Substitutions in a minibinder against a Cyanobium STAS domain protein

The target is a STAS domain-containing protein from unclassified Cyanobium.

Target sequence: MASSAIDIRTSMAAVDGLLVVSLPGELSDAVLNRIVADVTQRVTEDGIRGVILNLSTVTLLDLAEFQVLRHLVQTNEVLGVPTVLMGIRPGIAAYLCQMPITIDDLIFRVDMASALEACDG

Starting binder sequence: SLTREEVIERLRKAFARFGKKFPNADLTPESLDDKLKKISKKIEKNELAYLVAYGFLERIENALDKGASGSVIADLIRKLAKSVIFKVPDDR

Co-folded model of the target and the binder:
Amino acid sequence: MASSAIDIRTSMAAVDGLLVVSLPGELSDAVLNRIVADVTQRVTEDGIRGVILNLSTVTLLDLAEFQVLRHLVQTNEVLGVPTVLMGIRPGIAAYLCQMPITIDDLIFRVDMASALEACDG
Amino acid sequence: SLTREEVIERLRKAFARFGKKFPNADLTPESLDDKLKKISKKIEKNELAYLVAYGFLERIENALDKGASGSVIADLIRKLAKSVIFKVPDDR
Repeated sequence: MASSAIDIRTSMAAVDGLLVVSLPGELSDAVLNRIVADVTQRVTEDGIRGVILNLSTVTLLDLAEFQVLRHLVQTNEVLGVPTVLMGIRPGIAAYLCQMPITIDDLIFRVDMASALEACDG
Repeated sequence: SLTREEVIERLRKAFARFGKKFPNADLTPESLDDKLKKISKKIEKNELAYLVAYGFLERIENALDKGASGSVIADLIRKLAKSVIFKVPDDR
């Protein structure tokens, strides 16, 4: 068994060059660091033209965790790989908007259809 | 979960409940009607604005239902307006 099989709630699947990353409901530093490493490795390989980070199951997201995801988005964008945040819960969105952070450079979408559209544009 | 139209309608109702219960509340710089108009316009055009407004709607409704003070709810309404109108970017 590969070491990543221990955390089976985090999955990545590529469809038509779009990497869909499903995050688990609760994040830890270890889980988040693994997600960042796995996505970064995959986007530096051939065949990925965009990333969709599916946050629909994430029930808790603090500012430090969000900043890690933000950094991942920024890194992918530098590599020419647009990255969309999908399905963030309304309560978390309201929380983040009250924080002293910028969100101007991020793409948020509510569902897969709109997230796919954002990756094509 | 609520559609954009449902969030707007429930915000309108929540603002009406607040205005009736606390007619002298300070919502400077803008009236409730002006805030609602701007928020609604942004929700219709922007997915993040919709999500943020939905999150604040839940807090405002809960505060109204639990009998929170007018100053607490006014603060939530001001934060909602600031977040949706000014903090959320127009193009995304």

All structures and binding effects described here are predicted by computation, and none is measured in a laboratory.

What does V52W do? Val52, on the binder's third helix, rests against the target's Ala93 and Cys97. Predicted binding is greatly reduced, and the mutant has no reliable placement on the target. Valine probably fits closely against this target helix, leaving too little room for tryptophan's double ring.

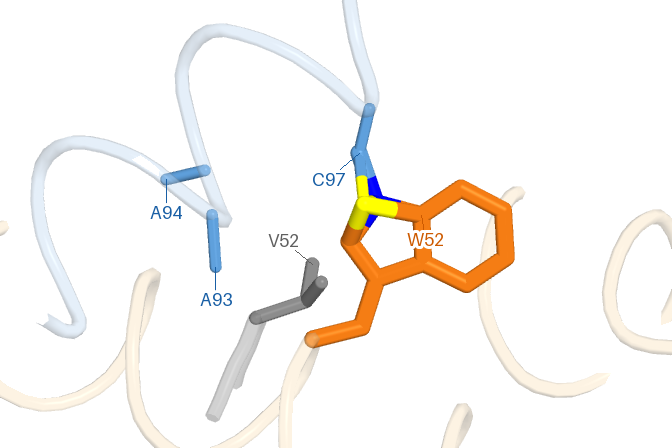
V52W beside the target's Ala93, Ala94 and Cys97, with the old side chain in gray, the new one in orange and target residues in blue. The close-ups each come from a single predicted structure, whose polar contacts are dashed; the text follows the consensus of the predictions, so the two can differ.

How does Y54W fare? Tyr54, on the same binder helix, lies against the target's Pro90. Predicted binding is essentially unchanged, so the starting design remains the baseline. Tryptophan keeps the proline contact, as suits another broad aromatic face, although the backbone of the binder's Arg92 loses its hydrogen bond to the target's Arg109.

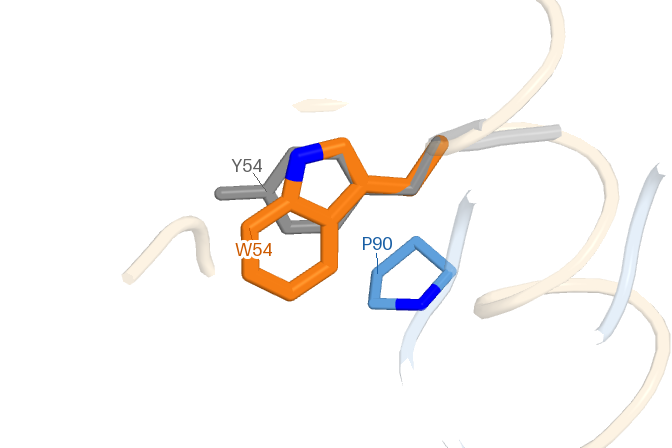
Y54W with the target's Pro90.

What about Y54F, which removes only the hydroxyl from the ring touching the target's Pro90? The substitution sharply reduces predicted binding. Phenylalanine still meets Pro90, so the contacts do not explain the loss. Tyrosine and tryptophan both carry a polar group that phenylalanine lacks, which may matter, though neither shows a hydrogen bond to the target.

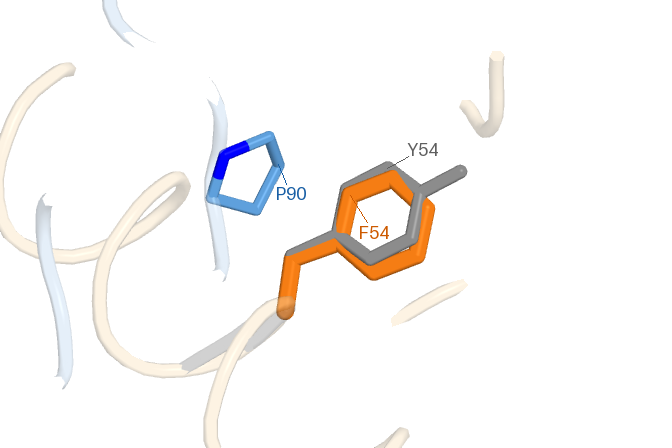
Y54F with the target's Pro90.

What happens with R92L? Arg92 ends the binder's final loop, touching the target's Ile107 and hydrogen bonding through its backbone to the target's Arg109. Here predicted binding is reduced. Leucine makes no lasting contact, while the binder's Val52 picks up the target's Ala94. Arginine's long, positively charged side chain may help hold the tail near the target's Asp104 and Asp105.

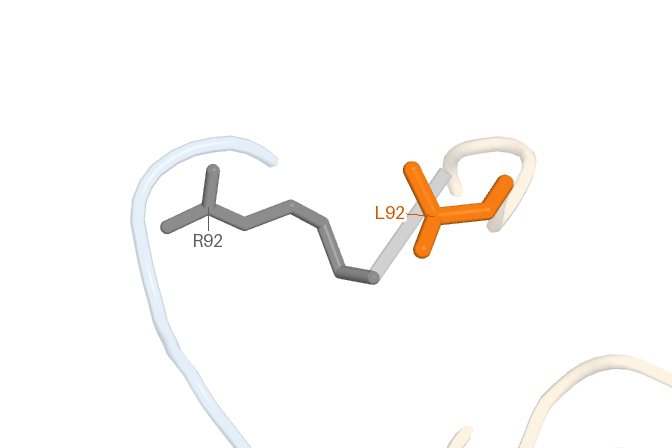
R92L, with the old binder overlaid on the new pose and no target residue near enough to draw.

What is the effect of L48R? Leu48, on the binder's third helix, nestles against the target's Ile103 and Phe108. Predicted binding is much reduced, and the model cannot settle on a bound arrangement. A likely cause is that arginine brings a charge into a greasy patch, where it would give up water with little in return.

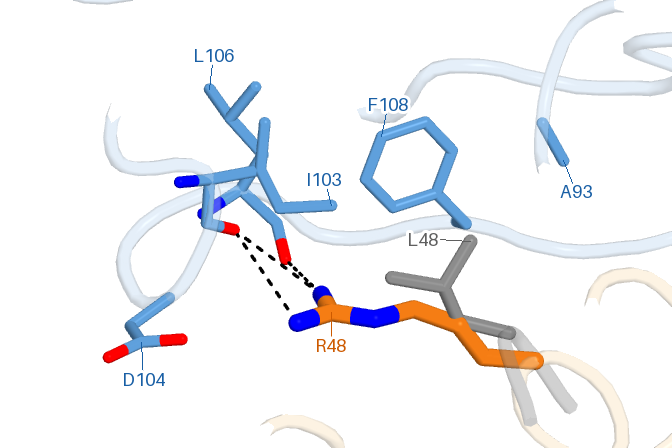
L48R among the target's Ala93, Ile103, Leu106 and Phe108.

How does R92F compare with the baseline, whose arginine meets the target's Ile107 and Arg109? This mutant has reduced predicted binding. Like leucine, phenylalanine stays in touch with no target residue, suggesting that a hydrophobic side chain is not enough to anchor the tail.

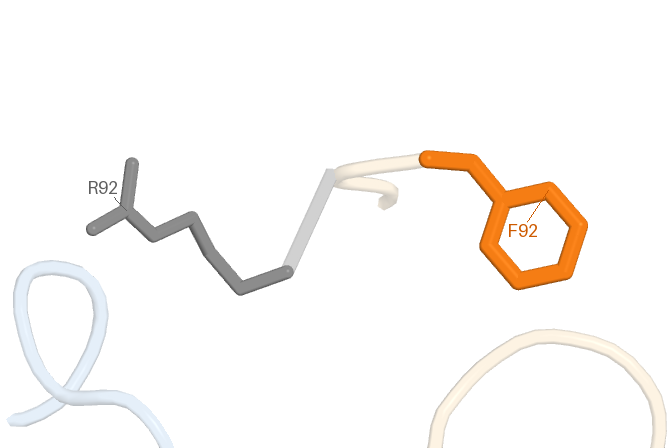
R92F, with the old binder superimposed on the new pose and no target residue within drawing range.

What comes of K82E? Lys82 sits on the binder's fourth helix and has no persistent contact with the target. Predicted binding is improved, and this mutant becomes the baseline. Glutamate does not engage the target either, so direct contact cannot account for the gain. Reversing the charge might steady the binder's own lysine-rich fold or alter longer-range electrostatics.

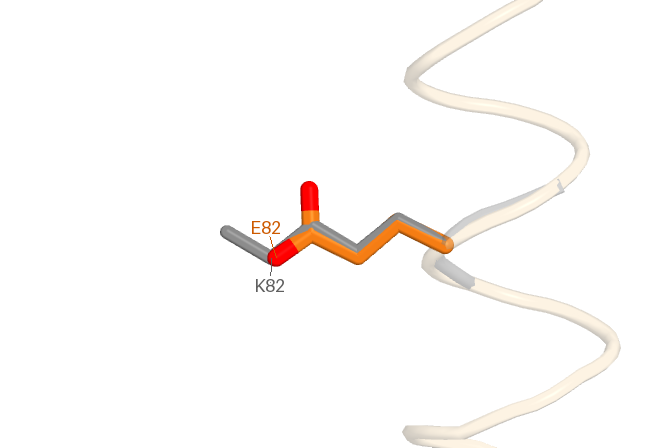
K82E, with no target residue close enough to be shown.

What does Y54W do alongside K82E? In this baseline, the binder's Tyr54 still leans on the target's Pro90. Once again predicted binding is about unchanged, and tyrosine is kept. Tryptophan takes over the proline contact, and the two rings appear to serve about equally well.

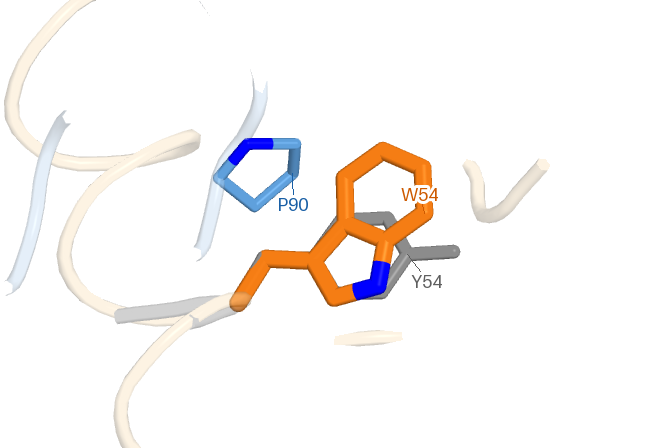
Y54W on the K82E baseline, next to the target's Pro90.

How does the binder respond to E47K? In the baseline, Glu47 on its third helix touches the target's Arg109 and Val110, and hydrogen bonds to the Val110 backbone and to Ser114. The result is greatly reduced predicted binding, with no trustworthy model of the complex. Lysine's side chain cannot accept hydrogen bonds as a carboxylate does, and its positive charge is probably unwelcome beside Arg109.

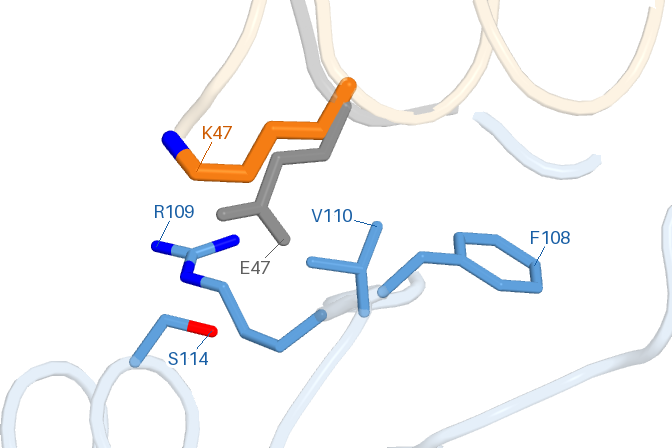
E47K near the target's Phe108, Arg109, Val110 and Ser114.

What follows from L51E? Leu51, in the middle of the binder's third helix, sits against the target's Pro90 and Val110. Predicted binding is severely reduced, and the binder's position becomes uncertain. Both partners are nonpolar, so burying a carboxylate between them is likely to be costly.

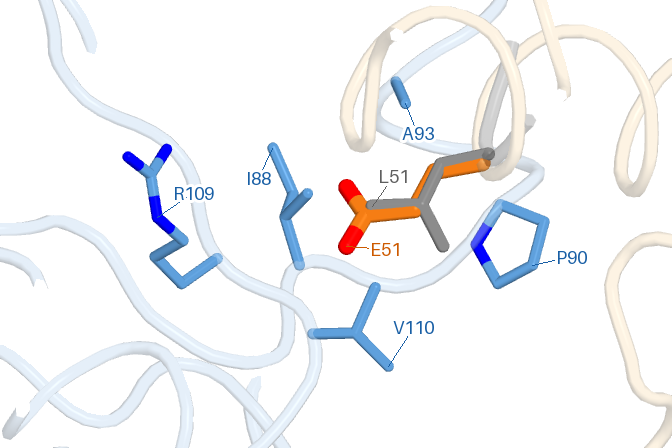
L51E with the target's Ile88, Pro90, Ala93, Arg109 and Val110.

And E47M, replacing the glutamate that touches the target's Arg109 and bonds to Val110 and Ser114? Predicted binding is again heavily reduced, with no dependable docking. Methionine has similar reach but no charge and little capacity for hydrogen bonding. Together with lysine, it suggests that losing the acidic group is damaging even when no positive charge is added.

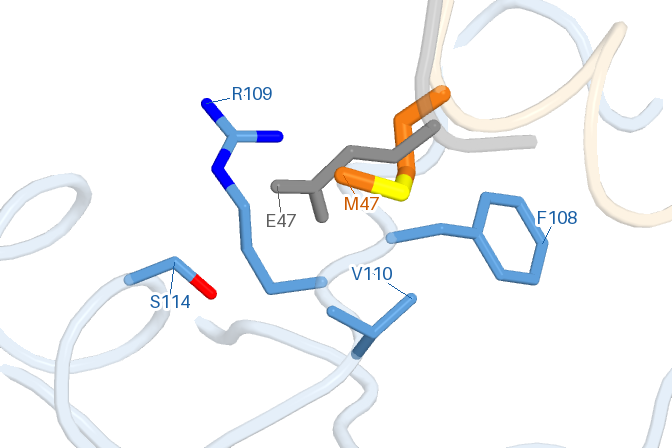
E47M beside the target's Arg109, Val110 and Ser114.

What does L51F do to the spot where leucine meets the target's Pro90 and Val110? It reduces predicted binding by a wide margin, and no convincing bound structure emerges. Phenylalanine is nonpolar too, so the trouble is presumably its larger, rigid ring. With the glutamate result, this points to a site selective for both shape and chemistry.

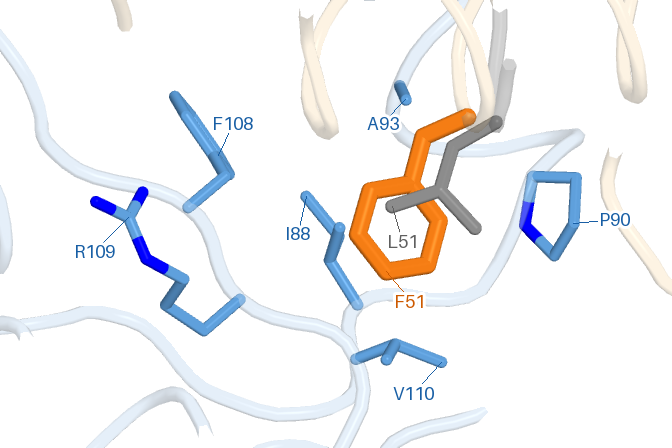
L51F among the target's Ile88, Pro90, Ala93 and Val110.

How does R92E turn out? In the present baseline, the binder's Arg92 touches the target's Asp105 and keeps its backbone hydrogen bond to Arg109. Predicted binding is reduced. Glutamate finds no stable partner, perhaps because the target's aspartates repel it. Elsewhere, the binder's Leu48 and Val52 gain contact with the target's Ile103 and Ala94, respectively, while its Glu47 and Lys87 lose their hydrogen bonds to the target's Ser114 and Met99 backbone.

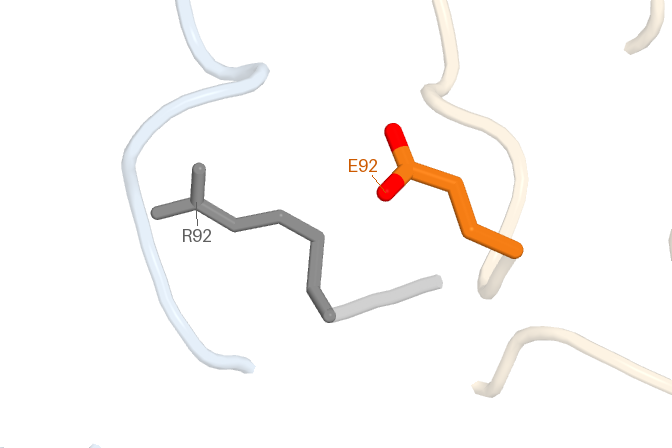
R92E, with the old binder laid over the new pose and no target residue near enough to appear.

What is the result of L48Q, at a leucine that now rests on the target's Phe108? A steep reduction in predicted binding follows, and the mutant cannot be placed with confidence. Glutamine is neutral and close to leucine in size, so it and arginine together suggest that this patch rejects polarity, whether charged or not.

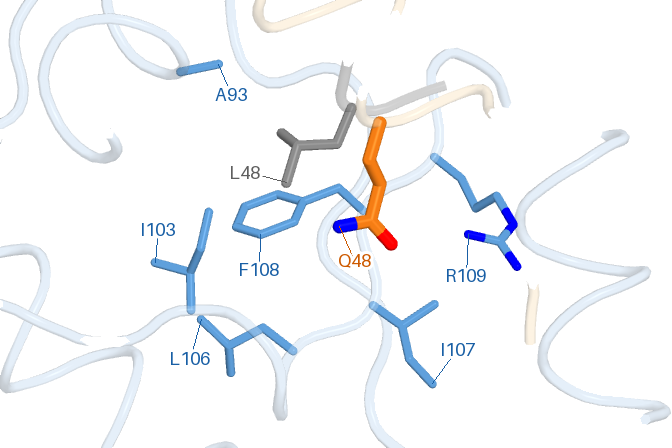
L48Q near the target's Ala93, Ile103, Leu106 and Phe108.

What about R92W, replacing the arginine that meets the target's Asp105 and Arg109? Predicted binding is strongly reduced. Tryptophan reaches the target's Ile107, but the arginine's contacts are gone, and the binder's Glu47 loses its hydrogen bond to the target's Ser114. The bulky ring may nudge the interface out of place. Every replacement tried here lacks arginine's positive charge, a plausible shared cause.

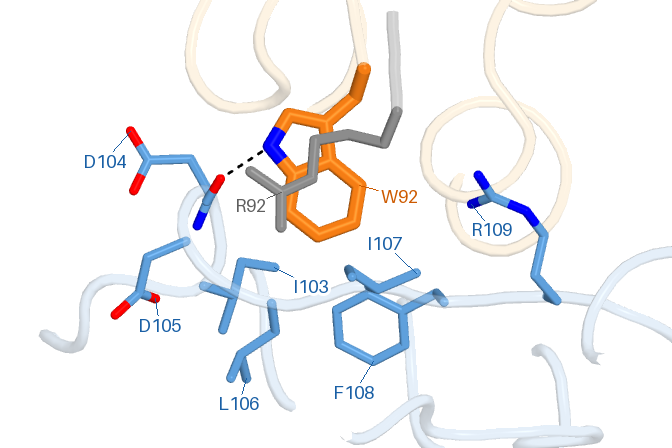
R92W along the target's Asp104, Asp105, Ile107 and Arg109.

What happens with E47D, which shortens the side chain touching the target's Arg109 and bonding to Val110 and Ser114? Predicted binding is improved, making this mutant the baseline. Aspartate keeps the same contacts, including the hydrogen bonds to the Val110 backbone and Ser114, so these alone do not explain the gain. It may hold the carboxylate in place with less flexibility to lose on binding.

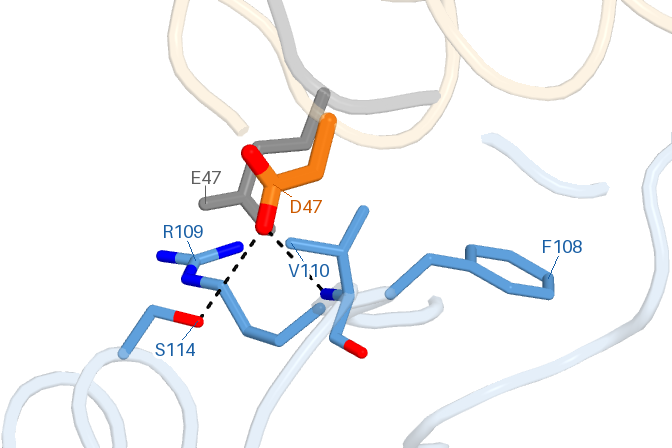
E47D with the target's Phe108, Arg109, Val110 and Ser114.

Which design is best overall? It carries K82E and E47D, its predicted binding is greatly improved over the start, and its interface is modelled with confidence.

Final binder sequence: SLTREEVIERLRKAFARFGKKFPNADLTPESLDDKLKKISKKIEKNDLAYLVAYGFLERIENALDKGASGSVIADLIRKLAESVIFKVPDDR

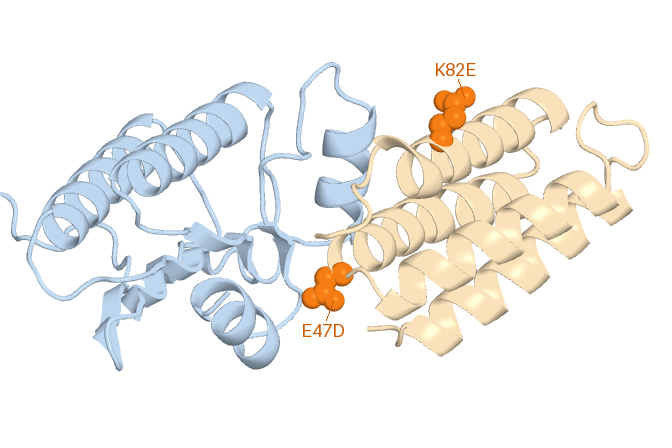
The whole final complex, with the target in pale blue, the binder in pale orange and the substituted side chains Asp47 and Glu82 as orange spheres.

What does this target want from a binder? The predictions favor a closely fitted nonpolar face on the binder's third helix: Leu48 against the target's Phe108, Leu51 against Pro90 and Val110, and Val52 against Ala93 and Cys97. Beside it, they favor an acid at binder position 47, preferably aspartate, to hydrogen bond with the target's Val110 backbone and Ser114. Binder position 54 takes tyrosine or tryptophan against the target's Pro90, position 92 does best with arginine, and position 82, away from the contacts, prefers glutamate to lysine. The binder's Tyr50, Phe56, Arg59, Ser83, Lys87 and Pro89 also touch the target, but their preferences are untested.

The predictions argue against polar side chains at binder positions 48 and 51, bulky rings at 51 and 52, phenylalanine at 54, loss of the acid at 47, and hydrophobic or acidic replacements at 92.